The target was the type III restriction endonuclease subunit R from bacteria.

Target sequence: MEFARFLENCDDVASYAKNYLAVHFKLDYVTSNGDISNYYPGFLVKLSAKRIVIVETKGQEDLDVPLKMERLRQWCEDINRVQADVEYDFVYVDEESFEKYKPASFRQLIDGFREYKEKIYT

Starting minibinder sequence: ERPRTLDELLEFVGEVGDIADRRIDIFRNYPQLSDGLDIFYFFRKDDFRELRRDTDDEEFREVAELAIEALDEKFRPYLQ

Computed backbone of the complex, before any changes:
């Protein structure tokens, strides 16, 4: 809800879709128990005709987030290796960090979230 | 870039058609990547809807409409 409003105000976003409602982009992943499960990343964001960013948003704890994000990373890497027409990228956005960082553009969101997470782990 | 003339629109339609054919070929060769077809289809269809909506040129509008129909026909066998 709040993230969609943010996207609406981003001048550097050409268009976007709330996944599951407008598009049914589903990813299967292997849980920590070895079971196959799936999820729908939250948003699909078109920056240009040749660049799409898949955004997973979470407002609460999800113990599978590392596994889900690795699967999304693999999907992006795989599709980008077999075609060059559209570059697919991804970003994970947790609500707490989003409200603390308060990005003013989509570029700021990507740069800030990657830089923020890198500093925490370094 | 967003096409503004009929010639630019026709070129864009051709480019989208070529990319669509390559995307379907990816589905046949890499079924595990087929989820991306919905993403491509949605955004290209949305592009043509915007072009159709934003123009005062009747011929431009007709081409954009035909592009939407062509995308629907091409992707129908592959979408749920």
């Amino acid at each position: 809800m709040e993230f969609a409003r943010f996207l609406e105000n981003c001048d550097d976003v050409a268009s976007y879709a709330k996944n599951y409602l407008a598009v049914h982009f589903k990813l299967d992943y292997v849980t920590s128990n070895g079971d196959i499960s799936n999820y729908y990343p939250g948003f699909l964001v078109k920056l240009s005709a040749k660049r799409i960013v898949i955004v997973e948003t979470k407002g609460q704890e999800d113990l599978d987030v590392p596994l889900k994000m690795e699967r999304l990373r693999q999907w992006c890497e795989d599709i980008n290796r077999v075609q060059a027409d559209v570059e697919y990228d991804f970003v994970y956005v947790d609500e707490e960090s989003f409200e603390k960082y308060k990005p003013a553009s989509f570029r700021q969101l990507i740069d800030g979230f990657r830089e923020y997470k890198e500093k925490i782990y370094t | 870039e967003r096409p503004r003339t009929l010639d630019e629109l026709l070129e864009f339609v051709g480019e989208v058609g070529d990319i669509a054919d390559r995307r379907i070929d990816i589905f046949r060769n890499y079924p595990q990547l087929s989820d991306g077809l919905d993403i491509f289809y949605f955004f290209r269809k949305d592009d043509f809807r915007e072009l159709r909506r934003d123009t005062d040129d009747e011929e431009f509008r007709e081409v954009a409409e035909l592009a939407i129909e062509a995308l629907d026909e091409k992707f129908r066998p592959y979408l749920q």

Every structure and outcome described here reflects a computer model's view of the interface, and none was measured in a laboratory.

## Step 1: Arg22His + Leu33Ile

Arg22His + Leu33Ile was flagged for a possible loss of predicted affinity. In the binder's first helix, Arg22 had formed a salt bridge with target Asp85, whereas the shorter, mostly neutral histidine only rested against target Gln83. In the second helix, Ile33 kept leucine's contacts with target Trp75, Asp78 and Ile79. Binder Arg44 gained a hydrogen bond to the backbone of target Ala49, but the lost salt bridge may have mattered more. The starting design remained the parent sequence.

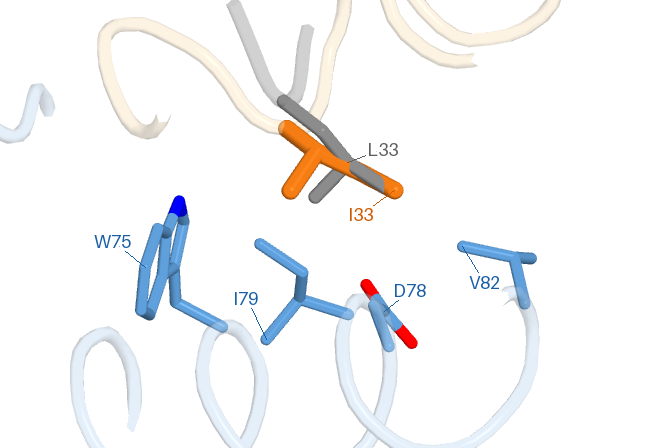
Leu33Ile beside target Trp75, Asp78, Ile79 and Val82, with the old side chain gray, the new one orange and target residues blue. These views use one predicted model apiece and draw its polar contacts as dashes; the text counts only contacts that most of the models share.

## Step 2: Asp35Asn + Gly36Ser

As a result of Asp35Asn + Gly36Ser, predicted affinity rose sharply. Asp35, in the second helix, had simply lain against target Phe25. Asn35 kept that contact, packed against target Trp75, and hydrogen-bonded to both Trp75 and the backbone of target Lys26. A neutral amide can donate as well as accept hydrogen bonds, and is easier to bury than a carboxylate. Gly36 had only grazed the surface, while Ser36 reached target Trp75 and Ile79. Either substitution could have contributed, and both entered the parent sequence.

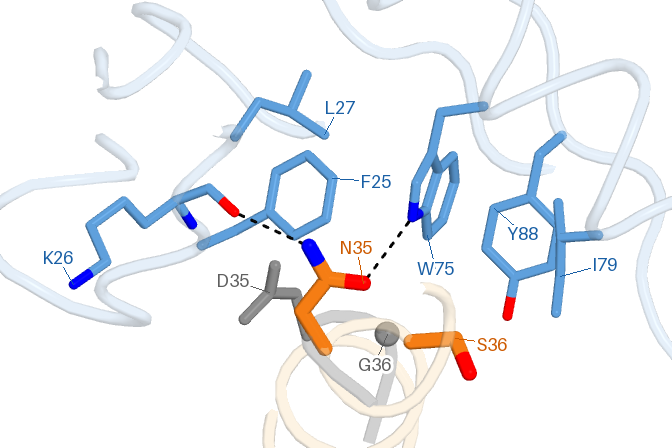
Asp35Asn + Gly36Ser with target Phe25, Lys26, Trp75 and Ile79.

## Step 3: Ile26Trp + Leu33Lys + Phe43Tyr

The binder bearing Ile26Trp + Leu33Lys + Phe43Tyr was predicted to engage the target far less tightly than the parent sequence, and it adopted a different pose. Ile26 had touched target Ile79, Val82 and Gln83, but Trp26 found no lasting partner. Lys33 left the target's Trp75 helix and hydrogen-bonded to the backbone around Leu7 to Tyr16. Tyr43 moved from phenylalanine's site around target Tyr16, Leu44 and Ile52 to His24 and Phe25. Added bulk, charge and polarity at three hydrophobic positions probably undid the original fit. The variant was discarded.

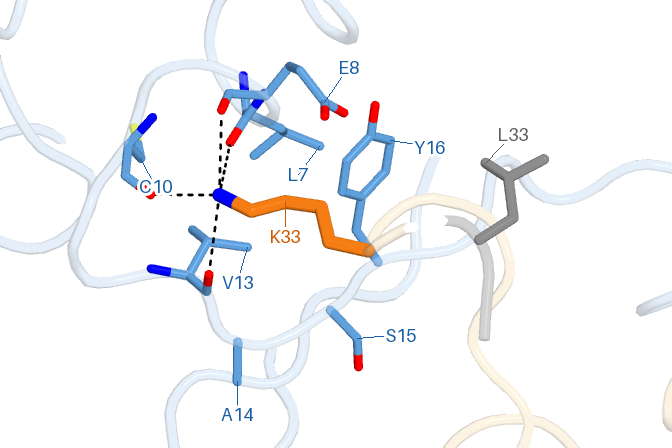
Leu33Lys near target Leu7, Glu8, Cys10, Val13 and Tyr16, with the old binder laid onto the new pose.

## Step 4: Ile19Thr + Arg23Gln + Asp38Asn

Ile19Thr + Arg23Gln + Asp38Asn was judged stabilizing for binding in the prediction. In the first helix, Thr19 met target Asp85 as isoleucine had, but offered that acid a more polar neighbor. Arg23 had hydrogen-bonded to target Gln83 and Tyr88, and Gln23 bonded to Gln83 and Asp85. In the second helix, Asn38 turned a glancing contact with target Val23 into a hydrogen bond to its backbone. Binder Phe27 also replaced Ile26 against target Ile79. The credit could not be divided, and all three substitutions were carried forward.

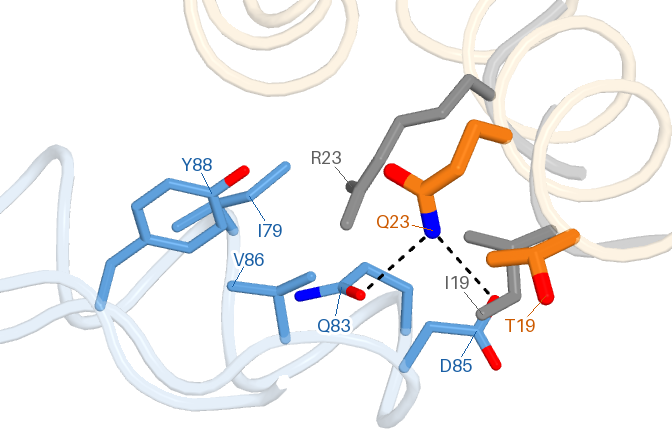
Arg23Gln + Ile19Thr with target Gln83, Asp85 and Tyr88.

## Step 5: Phe42Leu + Glu50Pro

Applied to the parent sequence, Phe42Leu + Glu50Pro yielded a much looser predicted binder, for which no reliable pose emerged. Phe42 had covered target Ala17, Ala22 and Val23, while Glu50 had only brushed target Ser15. Leucine offers less surface than a phenyl ring, and proline, lacking a backbone NH, could have distorted the second helix. Neither explanation could be checked without a pose, and the pair was dropped.

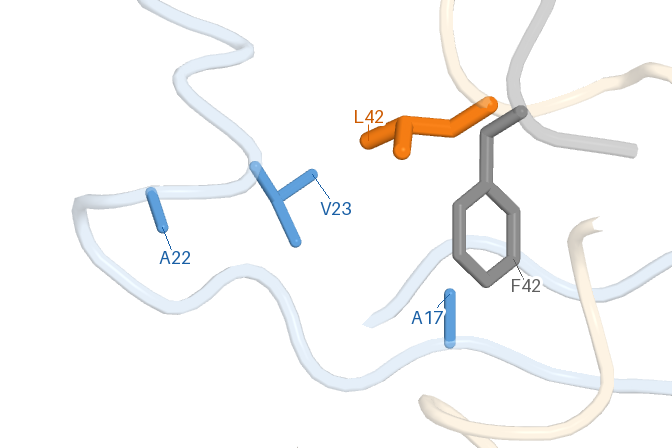
Phe42Leu with target Ala17, Ala22 and Val23.

## Step 6: Glu15Asp + Ile26Val

Glu15Asp + Ile26Val was flagged as probably making no difference to predicted affinity. Neither acid at binder position 15 made a persistent contact with the target. Val26, one carbon smaller than isoleucine, kept target Gln83 but lost Val82, suggesting that this contact was dispensable. The parent sequence was retained.

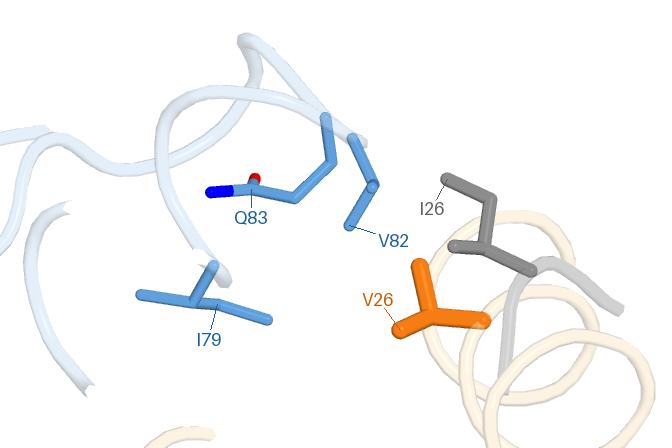
Ile26Val with target Ile79, Val82 and Gln83.

## Step 7: Asn35Glu + Ile39Phe + Arg44Trp

With Asn35Glu + Ile39Phe + Arg44Trp, computed affinity fell steeply. Glu35 still touched target Phe25 but lost asparagine's hydrogen bonds. Ile39 had sat among target Phe25, Leu44, Ile52 and Tyr88, and Phe39 additionally reached Ile54 and Trp75. Trp44 removed a positive charge near target Lys46 but scarcely met the surface. Meanwhile, binder Gln23 lost its bond to target Asp85, and binder Phe27 left target Ile79. The larger ring at 39 may have crowded its site, so more contacts need not have meant a better fit. Nothing was kept.

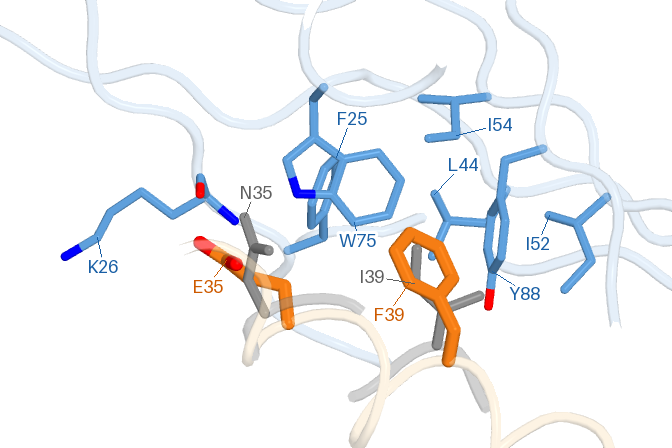
Ile39Phe + Asn35Glu with target Phe25, Lys26, Leu44, Ile52, Trp75 and Tyr88.

## Step 8: Phe40Leu + Arg44Trp

The binder bearing Phe40Leu + Arg44Trp was expected to hold the target about as tightly as the parent sequence. Both residues at position 40 only skimmed the target, around Val86, and Trp44 made no lasting contact. Removing the like-charge pairing with target Lys46 brought no evident benefit. Arg44Trp was therefore unlikely to have been the main problem in step 7. The parent sequence stood.

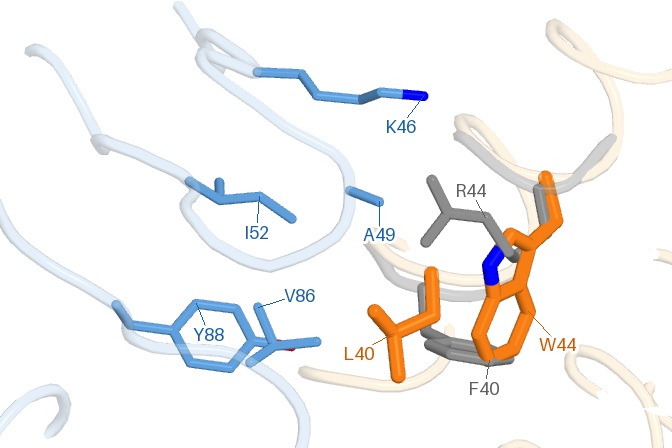
Phe40Leu + Arg44Trp with target Lys46, Ala49, Ile52, Val86 and Tyr88.

## Step 9: Thr19Ile + Asn35Asp

The computed verdict on Thr19Ile + Asn35Asp, which restored two starting residues, was destabilizing for binding. Ile19 touched target Asp85 as threonine had. Asp35 retained target Phe25 and the Lys26 backbone bond, but lost both packing and hydrogen bonding with Trp75. The first helix also gave up contacts, including the bond from Gln23 to target Asp85. This supported a preference for asparagine at 35 without isolating it, and the reversions were rejected.

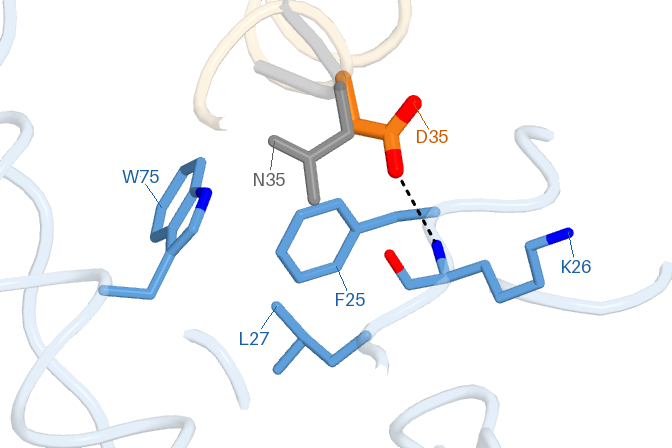
Asn35Asp with target Phe25, Lys26, Leu27 and Trp75.

## Step 10: Leu33Ser + Ile39Phe + Arg44Tyr

Leu33Ser + Ile39Phe + Arg44Tyr gave a far weaker binder in the model, which could not place it with confidence. Serine lacked the hydrophobic bulk that Leu33 had laid against target Trp75 and Ile79, and phenylalanine again enlarged position 39. These seemed likelier causes than Tyr44, since an aromatic residue had been tolerated there, although no contacts were available to confirm it. The parent sequence was unchanged.

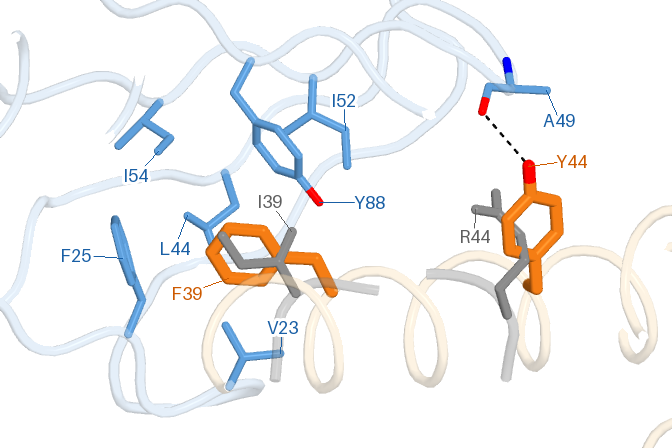
Ile39Phe + Arg44Tyr with target Phe25, Leu44, Ala49, Ile52 and Tyr88.

## Step 11: Phe27Tyr + Tyr30Asn + Ile39Val

Phe27Tyr + Tyr30Asn + Ile39Val was flagged for a possible drop in predicted affinity. Tyr27 preserved the contact with target Ile79. In the loop between the binder's helices, Tyr30 had rested on target Val82, which the small, polar Asn30 hardly reached. Val39 kept all of isoleucine's partners but presumably filled the space less completely. Thinner hydrophobic packing was a plausible cause, and the variant was set aside.

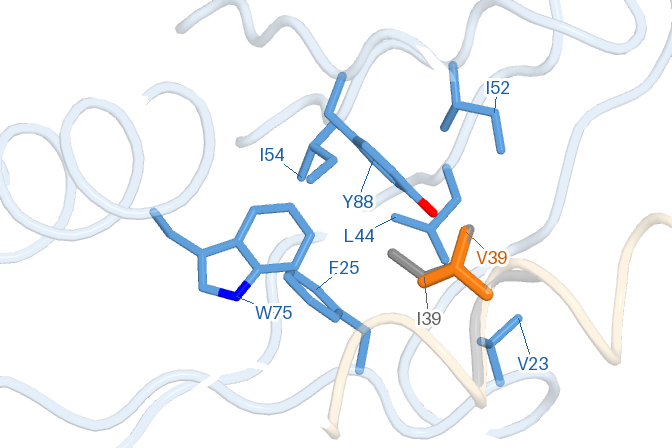
Ile39Val with target Phe25, Leu44, Ile52 and Tyr88.

## Step 12: Leu33Ala + Arg44Lys

As a result of Leu33Ala + Arg44Lys, modelled affinity decreased. Ala33 lost target Trp75 and Asp78 and barely reached Ile79, while Lys44 only grazed target Ala49. Binder Ser36 gained target Tyr88, but Asn35 lost its bond to target Trp75, and Ile26 and Phe27 lost hydrophobic contacts. Leu33 thus appeared to support the neighboring interactions as well as its own. Neither substitution was adopted.

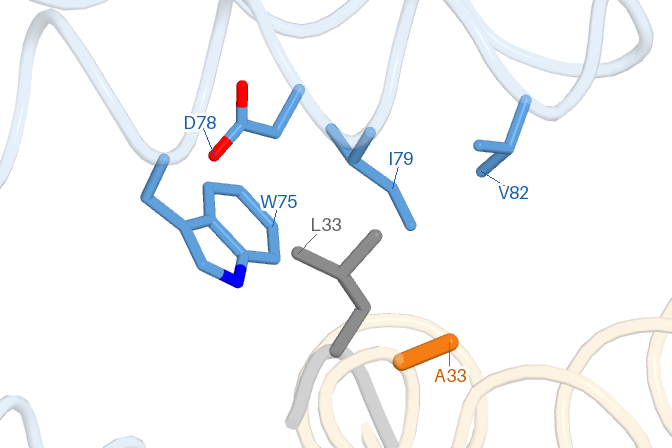
Leu33Ala with target Trp75, Asp78, Ile79 and Val82.

## Step 13: Ile26Val + Ser36Ala + Asn38Leu

The binder bearing Ile26Val + Ser36Ala + Asn38Leu was predicted to bind about as well as the parent sequence. Val26 again lost target Val82. Ala36 met target Trp75 and Ile79 just as serine had, suggesting that a small side chain sufficed without the hydroxyl. Leu38 exchanged the bond to the target's Val23 backbone for light contact with Val23, His24 and Phe25, at no evident net cost. The parent sequence was kept.

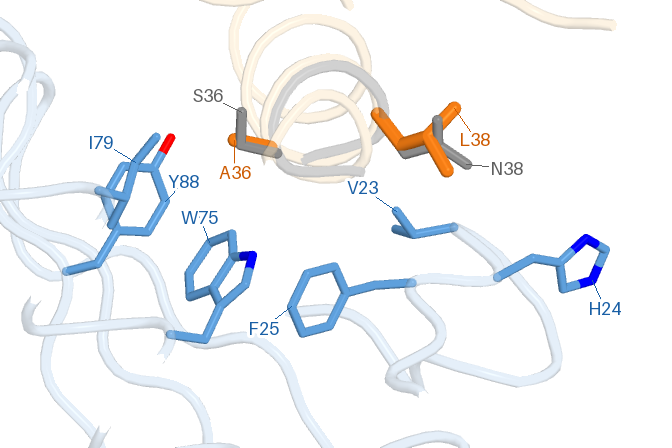
Ser36Ala + Asn38Leu with target Val23, His24, Phe25, Trp75 and Ile79.

## Step 14: Gln23Leu + Phe43Asn

Gln23Leu + Phe43Asn was judged strongly destabilizing for predicted binding. Leu23 touched target Gln83 but could not reproduce glutamine's hydrogen bonds to Gln83 and Asp85. Phe43 had spread across target Ser15, Tyr16, Leu44, Lys46 and Ile52, whereas Asn43 only brushed the last two. Each substitution apparently mismatched its site, one by removing polar bonds and the other by removing a broad nonpolar face. Both were discarded.

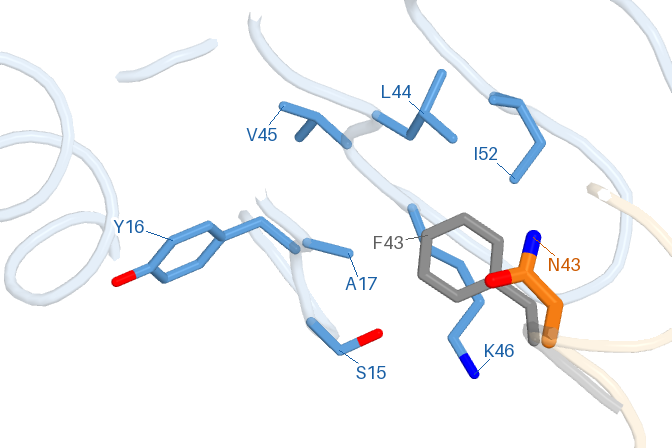
Phe43Asn with target Ser15, Tyr16, Leu44, Lys46 and Ile52.

## Step 15: Phe27Tyr + Asn35Ser + Phe40Leu

Applied to the parent sequence, Phe27Tyr + Asn35Ser + Phe40Leu yielded a looser predicted binder. This time Tyr27 did not hold target Ile79, while Leu40 stayed peripheral. Ser35 kept target Phe25 but lost Trp75 and the Lys26 backbone bond, probably because it was too short to bridge them. The substitutions were not carried forward.

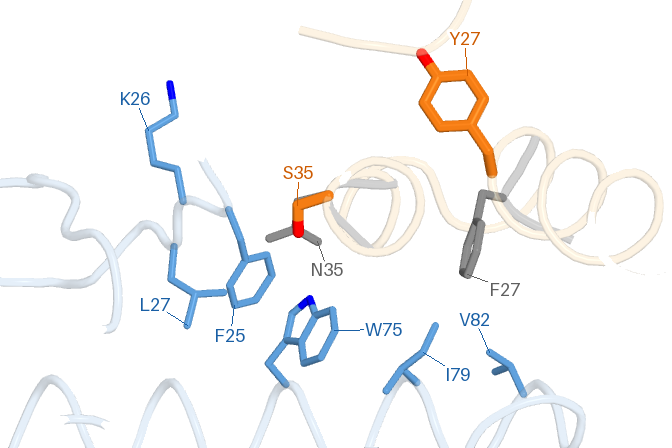
Asn35Ser + Phe27Tyr with target Phe25, Lys26, Trp75 and Ile79.

## Step 16: Leu33Phe + Phe43Tyr

Leu33Phe + Phe43Tyr was flagged for a large loss of predicted affinity. Phe33 left target Trp75 and gained Val82, which binder Ile26 and Tyr30 both lost, as though the ring had displaced them. Tyr43 hydrogen-bonded to the backbone of target Ala17 and Leu44 but gave up Ser15 and Tyr16. Those new bonds evidently did not make up for the altered packing, and the parent sequence was retained.

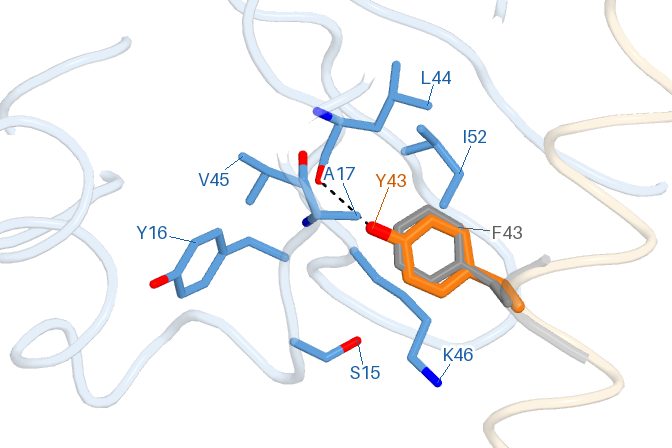
Phe43Tyr with target Ser15, Tyr16, Ala17, Leu44, Lys46 and Ile52.

## The resulting design

The best design came from step 4 and carried Ile19Thr + Arg23Gln + Asp35Asn + Gly36Ser + Asp38Asn. Its interface was modelled with confidence, and its predicted binding was far better than that of the start.

Final sequence: ERPRTLDELLEFVGEVGDTADRQIDIFRNYPQLSNSLNIFYFFRKDDFRELRRDTDDEEFREVAELAIEALDEKFRPYLQ

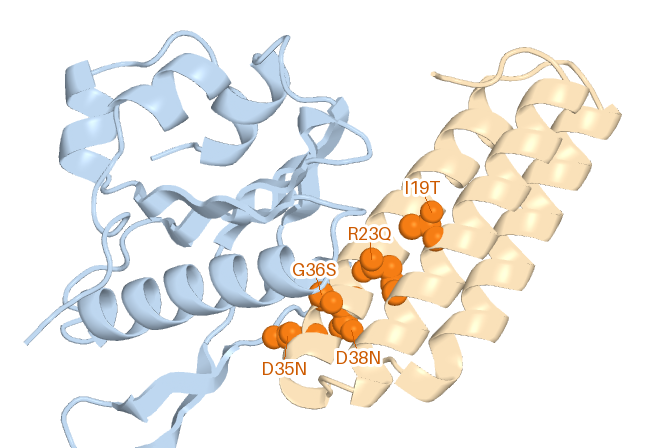
The whole final complex, with the target pale blue, the binder pale orange and the side chains that differ from the start as orange spheres.

Because substitutions were always combined, the preferences at single positions remained inferences. The predictions favored a hydrophobic core on the binder's second helix: Leu33 against target Trp75 and Ile79, Ile39 among target Phe25, Leu44, Ile52 and Tyr88, Phe42 over target Ala17, Ala22 and Val23, and Phe43 on the strands around target Tyr16 and Leu44. Binder Phe27 and Tyr30 extended this packing to target Ile79 and Val82.

Beside the core, the predictions favored Asn35, bridging target Trp75 and the Lys26 backbone, and a small serine or alanine at 36. Binder Arg22 and Gln23 suited the polar edge at target Gln83 and Asp85, and binder Asp47 paired with target Lys46. Binder positions 15, 38, 40 and 44 appeared tolerant, as did valine at 26.

The predictions disfavored variants with an acid or serine at 35, a smaller, charged or aromatic residue at 33, a change of size at 39, or a polar group at 43. Those that removed the polar contacts at 22 or 23, or combined a smaller residue at 42 with a proline in the second helix, also fared worse.